# Nanobody substitutions against a putative pre-16S rRNA nuclease

Target, a bacterial putative pre-16S rRNA nuclease: MRFLAIDVGEKRIGLAITDPTNTIALEHSVVSPDQFKEKLQELFETEGVGAIVVGRPRNLNGDLGPQSKKIEDFIKKEVVGINIEIIWEDESLTSKMAEDELKRKGYSGKEIKEKVDVVAARIILESYLRRI

Starting nanobody (VHH): QVQLQESGGGLVQAGGSLRLSCAASGQTFGIFIMGWFRQAPGKEREFVALIRLLVDKTYYADSVQGRFTISRDNAETTVYLQMNSLKPEDTAVYYCAALAGKPSRRQSAYDYWGQGTQVTVSS

This is the structural model for those sequences.
Amino acid sequence: MRFLAIDVGEKRIGLAITDPTNTIALEHSVVSPDQFKEKLQELFETEGVGAIVVGRPRNLNGDLGPQSKKIEDFIKKEVVGINIEIIWEDESLTSKMAEDELKRKGYSGKEIKEKVDVVAARIILESYLRRI
Amino acid sequence: QVQLQESGGGLVQAGGSLRLSCAASGQTFGIFIMGWFRQAPGKEREFVALIRLLVDKTYYADSVQGRFTISRDNAETTVYLQMNSLKPEDTAVYYCAALAGKPSRRQSAYDYWGQGTQVTVSS
């Protein structure tokens, strides 16, 4: 059973998946919210995904804010009536970490916009793997 | 370990309707395909319908297309088979099945099976 990490954005959703041994996090793809259910179904059918790891940001005082609530509502709606394990990975600064990594690697501003979501998903998944 | 329990079978007159239910329990993680098969006496078990659970996409055997509808409950791990315009040739034991993997019409692809429910259509 592999883990799939999800970085939810309003227009773009980043996906990262573990290797078959659940040892390393691999960047996978970026999809729109409209494509999300079909992509999930495909991954469940082909990759043996049994749990999703969903990033949810905390605000500066450590509480879950409105953005985290939006993410929770979106995910629960998308998988309603499906028996899948949802793991909430509390995060801070993941998008900044993804941007900083891409800047250090020399990517342009346009390339960063295209890649930040999938890199953020990988960082979420790496954080989860370190914790377990 | 997944347990599947069918209900809703019975005796019905030709042209009538029945609704079958299949409740899944146990370790249901990784199951995103469920379906129905049927077996008449002396015949092989044959595909009836399947649903890809997350996207609610449905597939039917030609013999039941337009008469049967597979669906799922958003609130529970339950799948239904609504059977309308029933014919005597629909008489069979109906089995619920679950599959971890790609969708398939072949019974050998399904990992979990219910015990079956009898449907009898009289003329």
């Amino acid at each position: 059973m592999r883990f799939l990490a999800i970085d939810v954005g309003e227009k773009r959703i980043g996906l990262a998946i573990t290797d078959p041994t659940n040892t390393i996090a691999l960047e996978h793809s970026v999809v729109s919210p409209d494509q999300f259910k079909e992509k999930l179904q495909e991954l469940f059918e082909t990759e043996g995904v049994g749990a999703i790891v969903v990033g949810r940001p905390r605000n500066l005082n450590g509480d879950l804010g409105p953005q985290s609530k939006k993410i929770e509502d979106f995910i629960k709606k998308e998988v309603v009536g499906i028996n899948i394990e949802i793991i909430w990975e509390d995060e801070s600064l993941t998008s900044k970490m993804a941007e900083d990594e891409l800047k250090r690697k020399g990517y342009s501003g346009k390339e960063i916009k295209e890649k930040v979501d999938v890199v953020a998903a990988r960082i979420i998944l790496e954080s989860y793997l370190r914790r377990i | 370990q997944v347990q599947l329990q069918e209900s809703g079978g019975g005796l019905v007159q030709a042209g009538g309707s029945l609704r079958l239910s299949c409740a899944a329990s146990g370790q249901t993680f990784g199951i995103f395909i469920m379906g129905w098969f049927r077996q008449a006496p002396g015949k092989e078990r044959e595909f009836v319908a399947l649903i890809r659970l997350l996207v609610d996409k449905t597939y039917y055997a030609d013999s039941v297309q337009g008469r049967f509808t597979i669906s799922r409950d958003n609130a529970e791990t339950t799948v239904y088979l609504q059977m309308n315009s029933l014919k005597p040739e629909d008489t069979a034991v109906y089995y619920c099945a679950a599959l971890a993997g790609k969708p398939s019409r072949r019974q050998s692809a399904y990992d979990y099976w219910g015990q079956g429910t009898q449907v009898t259509v009289s003329s």

The site combines a helical stretch of the target, K37 to T46, with a neighboring segment, V79 to E85. The helix offers the acidic E38 and E45, the polar Q41 and the hydrophobic L40 and F44. The nanobody's CDR1 lies along target I82 to E85 and reaches the helix, CDR2 straddles the helix and target V79 and I82, and CDR3 meets target E45 and T46. Numbering is sequential along each chain, not by an antibody scheme.

All structures and binding outcomes here are computational estimates, and none has been measured. Each trial modifies the working design, the best so far, and is compared with it.

## Trial 1: T28S/L53I/G101H

In the nanobody, T28 (CDR1) hydrogen-bonds to target N83, L53 (CDR2) grazes target Q41 and I82, and G101 (CDR3) grazes target E45. Predicted affinity decreases. I53 settles against target I82 and H101 stays marginal, but S28 loses the hydrogen bond and nanobody F29 slips off target N83 and I84. A loosened CDR1 may outweigh the gain at position 53.

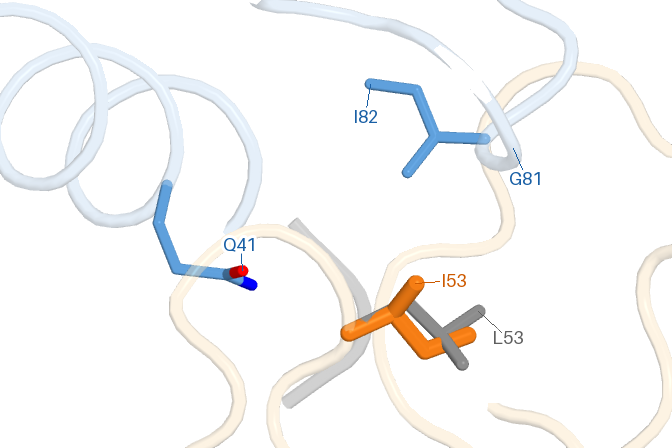
L53I near target Q41, G81 and I82, with the old side chain gray, the new one orange and target residues blue. Dashes in these pictures mark polar contacts in a single prediction; the description keeps to bonds found in a majority of the models.

## Trial 2: I33P/R52Y/G101N

Nanobody I33 (CDR1) rests against target E45, which G101 only brushes. R52 (CDR2) forms salt bridges with target E38 and E45 and lies against Q41. The predicted effect is strongly negative, and the nanobody cannot be placed reliably. Tyrosine cannot replace arginine's charge between the glutamates, and proline may distort CDR1; either could be responsible.

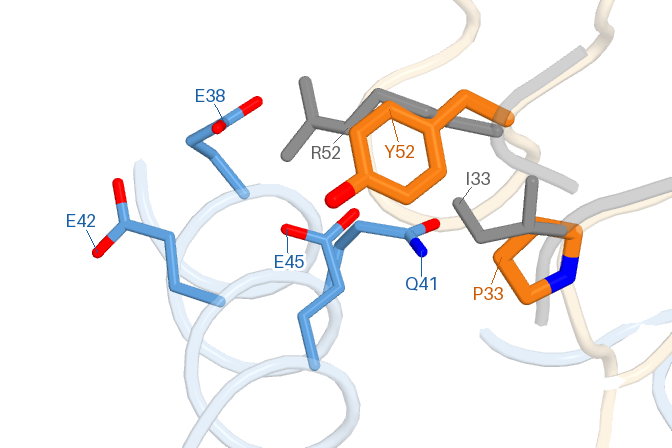
R52Y and I33P overlaid on the working design's pose, with target E38, Q41, E42 and E45.

## Trial 3: F29Y/I33Y/V55S

Nanobody F29 (CDR1) covers target N83, I84 and E85, and I33 meets target E45. V55 (CDR2) sits against target K37, E38 and Q41, with a backbone hydrogen bond to Q41. Predicted affinity falls sharply, leaving no dependable model of the complex. The tyrosines may crowd CDR1, while serine offers the helix less nonpolar surface.

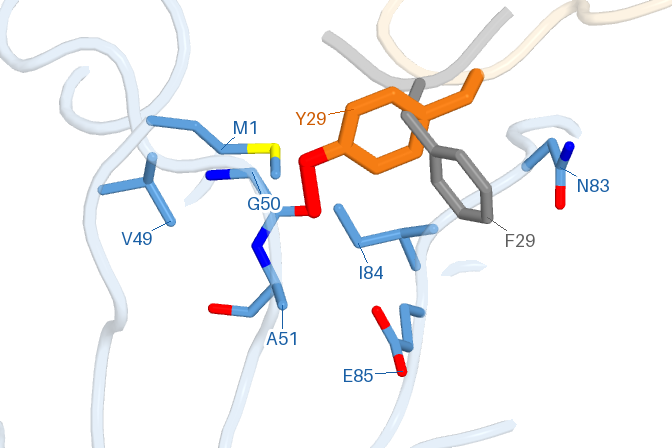
F29Y beside target V49, G50, N83, I84 and E85.

## Trial 4: L53S/K102R

Nanobody L53 lies at the fringe of target Q41 and I82, and K102 (CDR3) leans on target T46. The predicted effect is markedly negative. Both new residues keep those contacts, and framework R72 gains a hydrogen bond to the backbone of target G81. However, nanobody F32 loses its backbone hydrogen bond to target Q41. Leucine may support the loops from behind in a way serine cannot, though K102R could also contribute.

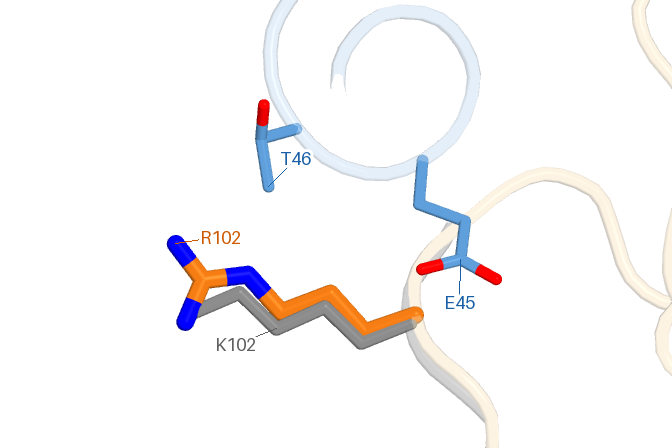
K102R next to target E45 and T46.

## Trial 5: F29K/V55Y

Nanobody F29 spans target N83 to E85, while V55 contacts target K37, E38 and Q41. There is a large decrease in predicted affinity, and the binding position becomes uncertain. Lysine might seem a match for target E85, but any attraction fails to rescue this pair. Tyrosine may be too bulky so close to the helix.

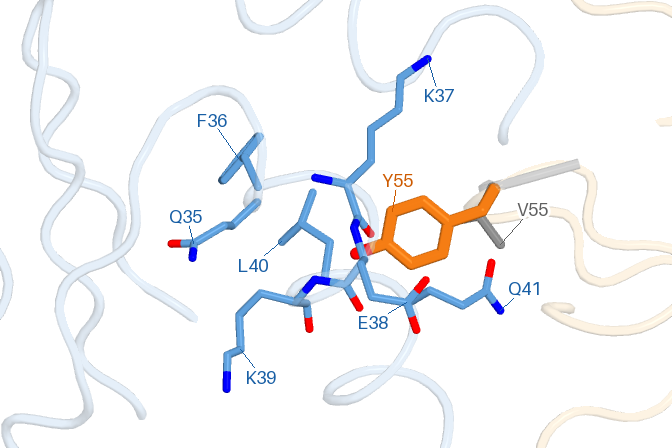
V55Y overlaid on the working design's pose, with target K37, E38, L40 and Q41.

## Trial 6: T28P/V55T

Nanobody T28 hydrogen-bonds to target N83, and V55 lies against target K37, E38 and Q41. The predicted effect is strongly negative, with no trustworthy placement. Proline removes the hydroxyl and backbone NH at position 28. Threonine keeps valine's shape but puts a polar group where nonpolar contact may be preferred.

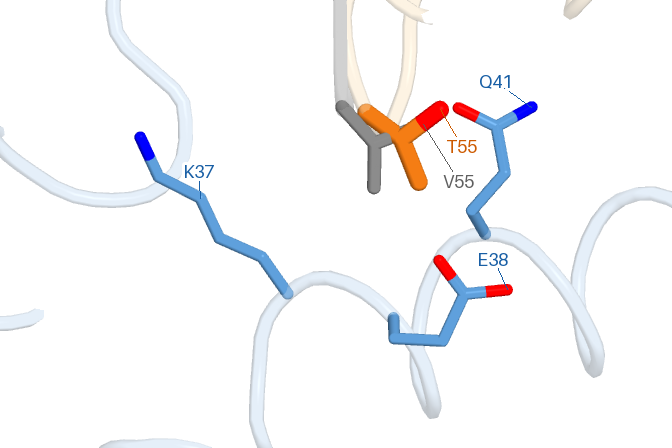
V55T overlaid on the working design's pose, with target K37, E38 and Q41.

## Trial 7: F32L/R52D

The ring of nanobody F32 (CDR1) meets target F44, I82 and I84, and its backbone hydrogen-bonds to target Q41. R52 pairs with target E38 and E45. Predicted affinity drops steeply, and no reliable complex emerges. Placing aspartate between the glutamates probably turns attraction into repulsion, so this says little about leucine at 32.

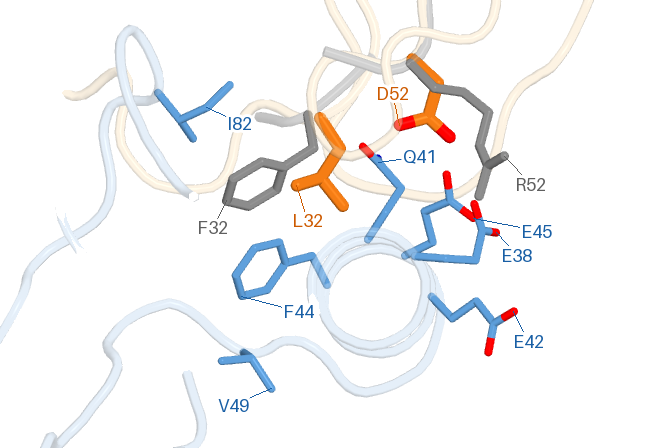
F32L and R52D overlaid on the working design's pose, with target E38, Q41, F44, E45 and I82.

## Trial 8: F32A

Nanobody F32, which touches target F44, I82 and I84 and bonds to Q41 through its backbone, changes alone. Predicted affinity increases, and F32A enters the working design. Alanine keeps the Q41 bond and the F44 contact but gives up both isoleucines. Nanobody G30 gains a backbone-to-backbone hydrogen bond with target N83, and R72 now rests against target G81. Despite its hydrophobic contacts, the ring may have been holding CDR1 away from the target backbone.

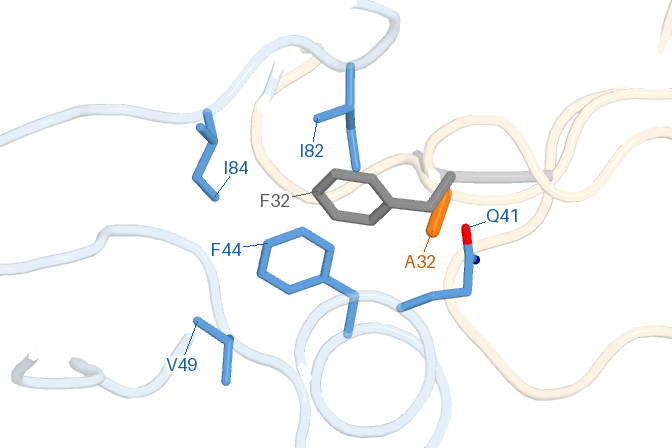
F32A among target Q41, F44, V49, I82 and I84.

## Trial 9: L53T/L54W

Nanobody L53 now skims target Q41 and G81. L54 (CDR2) nestles among target K37, L40, Q41, F44, V79 and I82, with a backbone hydrogen bond to Q41. The predicted effect is heavily negative, and the model finds no convincing arrangement. Tryptophan probably overfills this largely hydrophobic pocket, although threonine at 53 may also unsettle the loop.

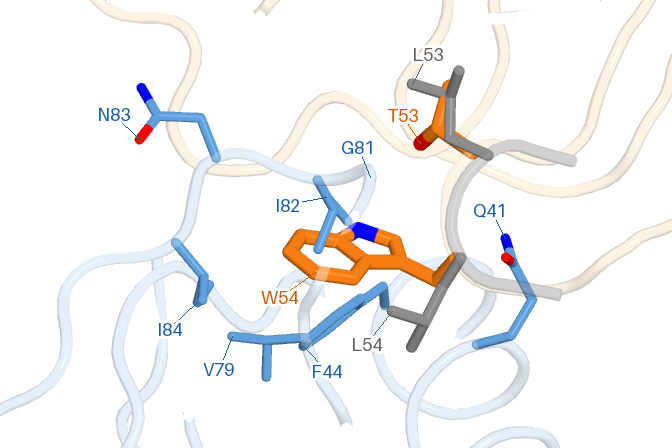
L54W and L53T overlaid on the working design's pose, with target Q41, F44, V79, G81 and I82.

## Trial 10: F29N/I33V

Nanobody F29 lies over target N83, I84 and E85, and I33 rests on target E45. The predicted effect is positive, and both substitutions are carried forward. N29 hydrogen-bonds to the backbone of target E85 and V33 keeps the E45 contact, while nanobody R72 loses its hydrogen bond to the backbone of target V80. A compact amide plausibly suits this stretch of backbone better than a ring, but neither substitution is tested alone.

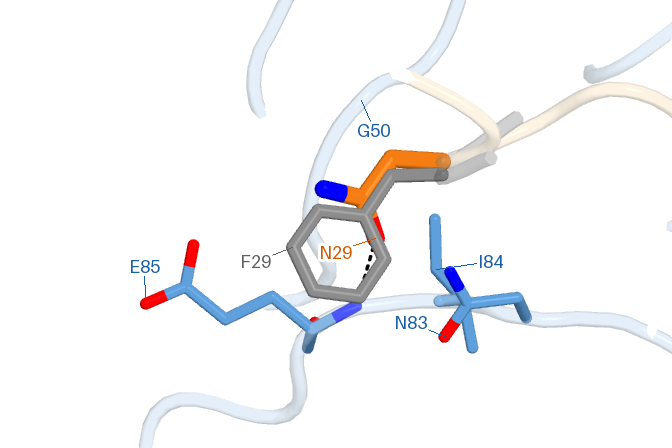
F29N with target G50, N83, I84 and E85.

## Trial 11: P103A

Nanobody P103 (CDR3) sits against target E45. Predicted affinity is essentially unchanged, so proline stays. Alanine, whose backbone has the NH that proline lacks, makes a backbone hydrogen bond to target E45, but nanobody K102 loses touch with target T46. The gain and loss may cancel.

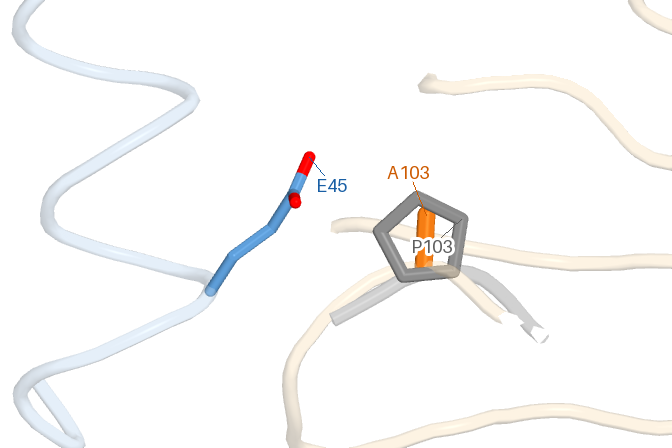
P103A beside target E45.

## Trial 12: V55L/P103A

Nanobody V55 contacts target K37, E38 and Q41, and P103 contacts target E45. The predicted effect is about neutral, and neither substitution is kept. L55 preserves valine's contacts, and A103 again bonds to E45. Nanobody A32 leaves target F44, K102 leaves T46, and R52 loses its salt bridge to E38. Since P103A alone is also neutral, leucine appears tolerated at 55 despite these losses.

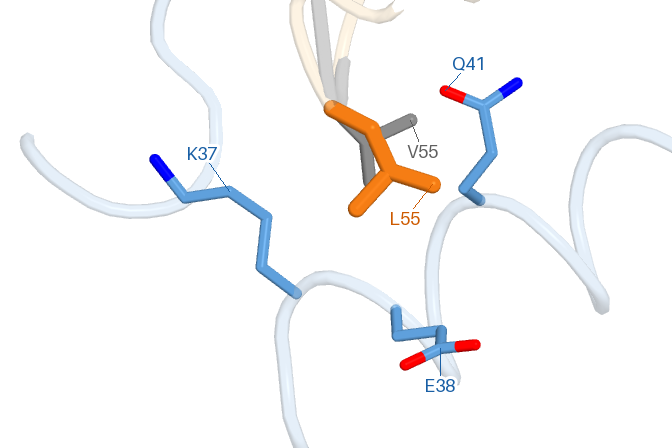
V55L against target K37, E38 and Q41.

## Trial 13: A32I/L53T/L54N

Nanobody A32 touches target F44 and bonds to Q41 through its backbone, L53 brushes target Q41 and G81, and L54 occupies the hydrophobic pocket. Predicted affinity decreases greatly, and the placement is unreliable. Asparagine would bury a polar group in the pocket, and isoleucine restores bulk where trimming helped; the contributions cannot be separated.

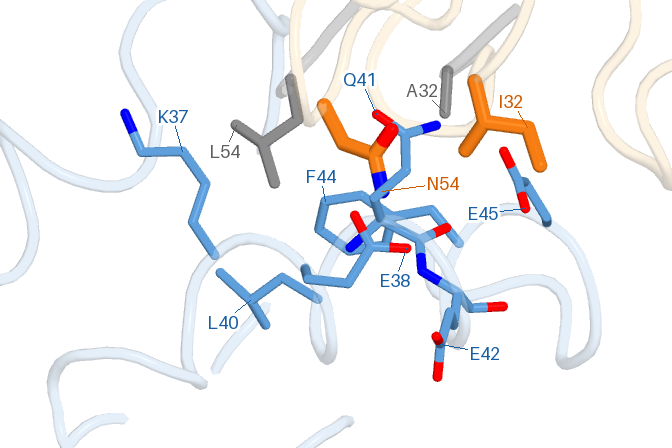
L54N and A32I overlaid on the working design's pose, with target K37, L40, Q41, F44 and E45.

## Trial 14: T28W/N29R/G101L

Nanobody T28 hydrogen-bonds to target N83, N29 bonds to the backbone of target E85, and G101 grazes E45. The predicted effect is severely negative, with no credible binding geometry. All the replacements are larger, and those in CDR1 probably disrupt its close polar contacts.

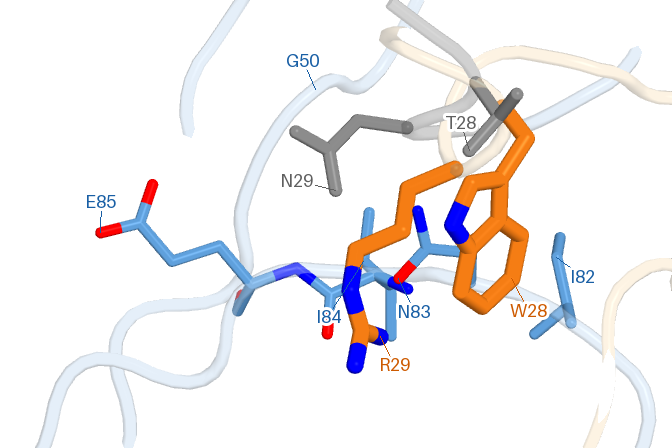
N29R and T28W overlaid on the working design's pose, with target G50, N83, I84 and E85.

## Trial 15: G30L/I31V/L54Q

Nanobody G30 pairs backbones with target N83, I31 (CDR1) just reaches target I82, and L54 fills the pocket lined by target L40, F44, V79 and I82. Predicted affinity falls a long way, and the complex cannot be modelled with confidence. A side chain at 30 may obstruct the backbone pairing, and glutamine is likely too polar for the pocket.

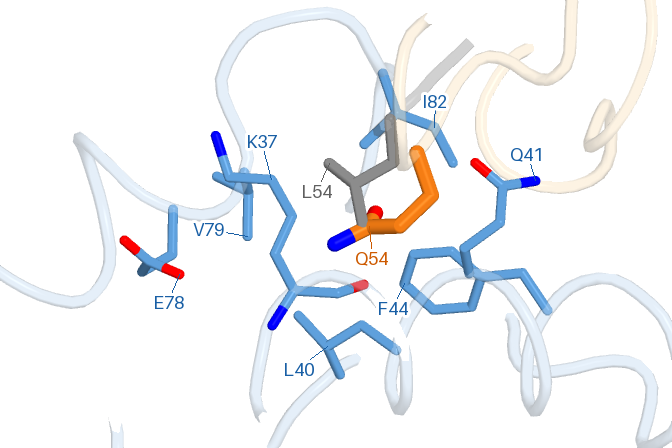
L54Q overlaid on the working design's pose, with target K37, L40, Q41, F44, V79 and I82.

## Trial 16: I31L/K57R/D111T

Nanobody I31 makes only glancing contact with target I82, while K57 (CDR2) and D111 (CDR3) have no consistent target contact. Predicted affinity increases, and all three substitutions join the working design. L31 stays marginal, and R57 and T111 make no lasting contact, so the contacts do not explain the gain. Better loop support or less negative charge near an acidic site are possibilities.

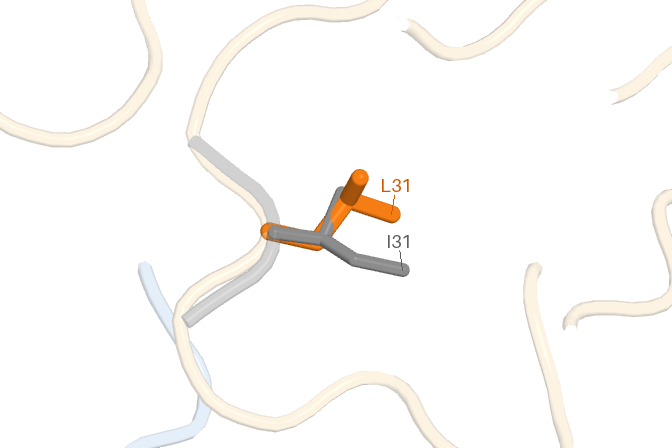
I31L, with no target residue close enough to be drawn.

## The final design

The best design carries F29N/I31L/F32A/I33V/K57R/D111T. Its predicted affinity is far higher than that of the starting nanobody, and its interface is modelled with confidence.

Final sequence: QVQLQESGGGLVQAGGSLRLSCAASGQTNGLAVMGWFRQAPGKEREFVALIRLLVDRTYYADSVQGRFTISRDNAETTVYLQMNSLKPEDTAVYYCAALAGKPSRRQSAYTYWGQGTQVTVSS

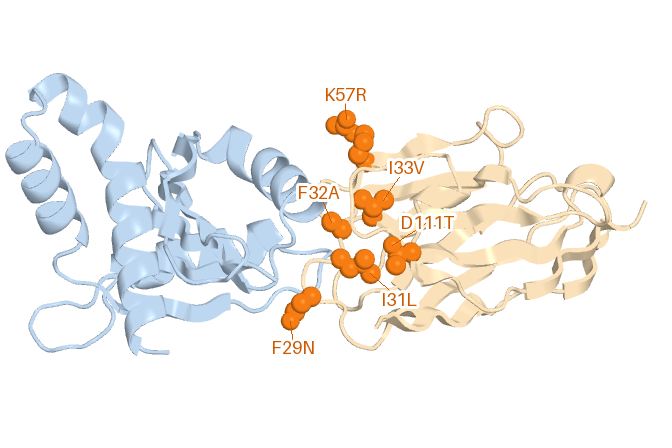
The final complex, with the target pale blue, the nanobody pale orange and side chains that differ from the start as orange spheres.

## What the predictions favor for this target

Along target N83 to E85, the predictions favor a compact CDR1 that makes hydrogen bonds: T28 and G30 to N83, and N29 to the E85 backbone. The clearest lesson is a small side chain at nanobody position 32, with its backbone bonded to target Q41, since F32A is the only gain traced to a single substitution.

On the helix, they favor a medium aliphatic residue, nanobody L54, in the pocket of target L40, F44, V79 and I82. Valine or leucine suits position 55, and the positive R52 complements target E38 and E45. Nanobody V33 and P103 flank target E45, with alanine tolerated at 103, and K102 rests on target T46. Framework R72 and N74 lie against target G81 and V80.

The predictions disfavor variants with large residues at nanobody positions 28 to 30, polar or oversized ones at 54 and 55, or no positive charge at 52. Every variant replacing L53 or G101 also fares worse, although those residues hardly reach the target. These cautions all come from combined substitutions, so each is an inference about the individual position.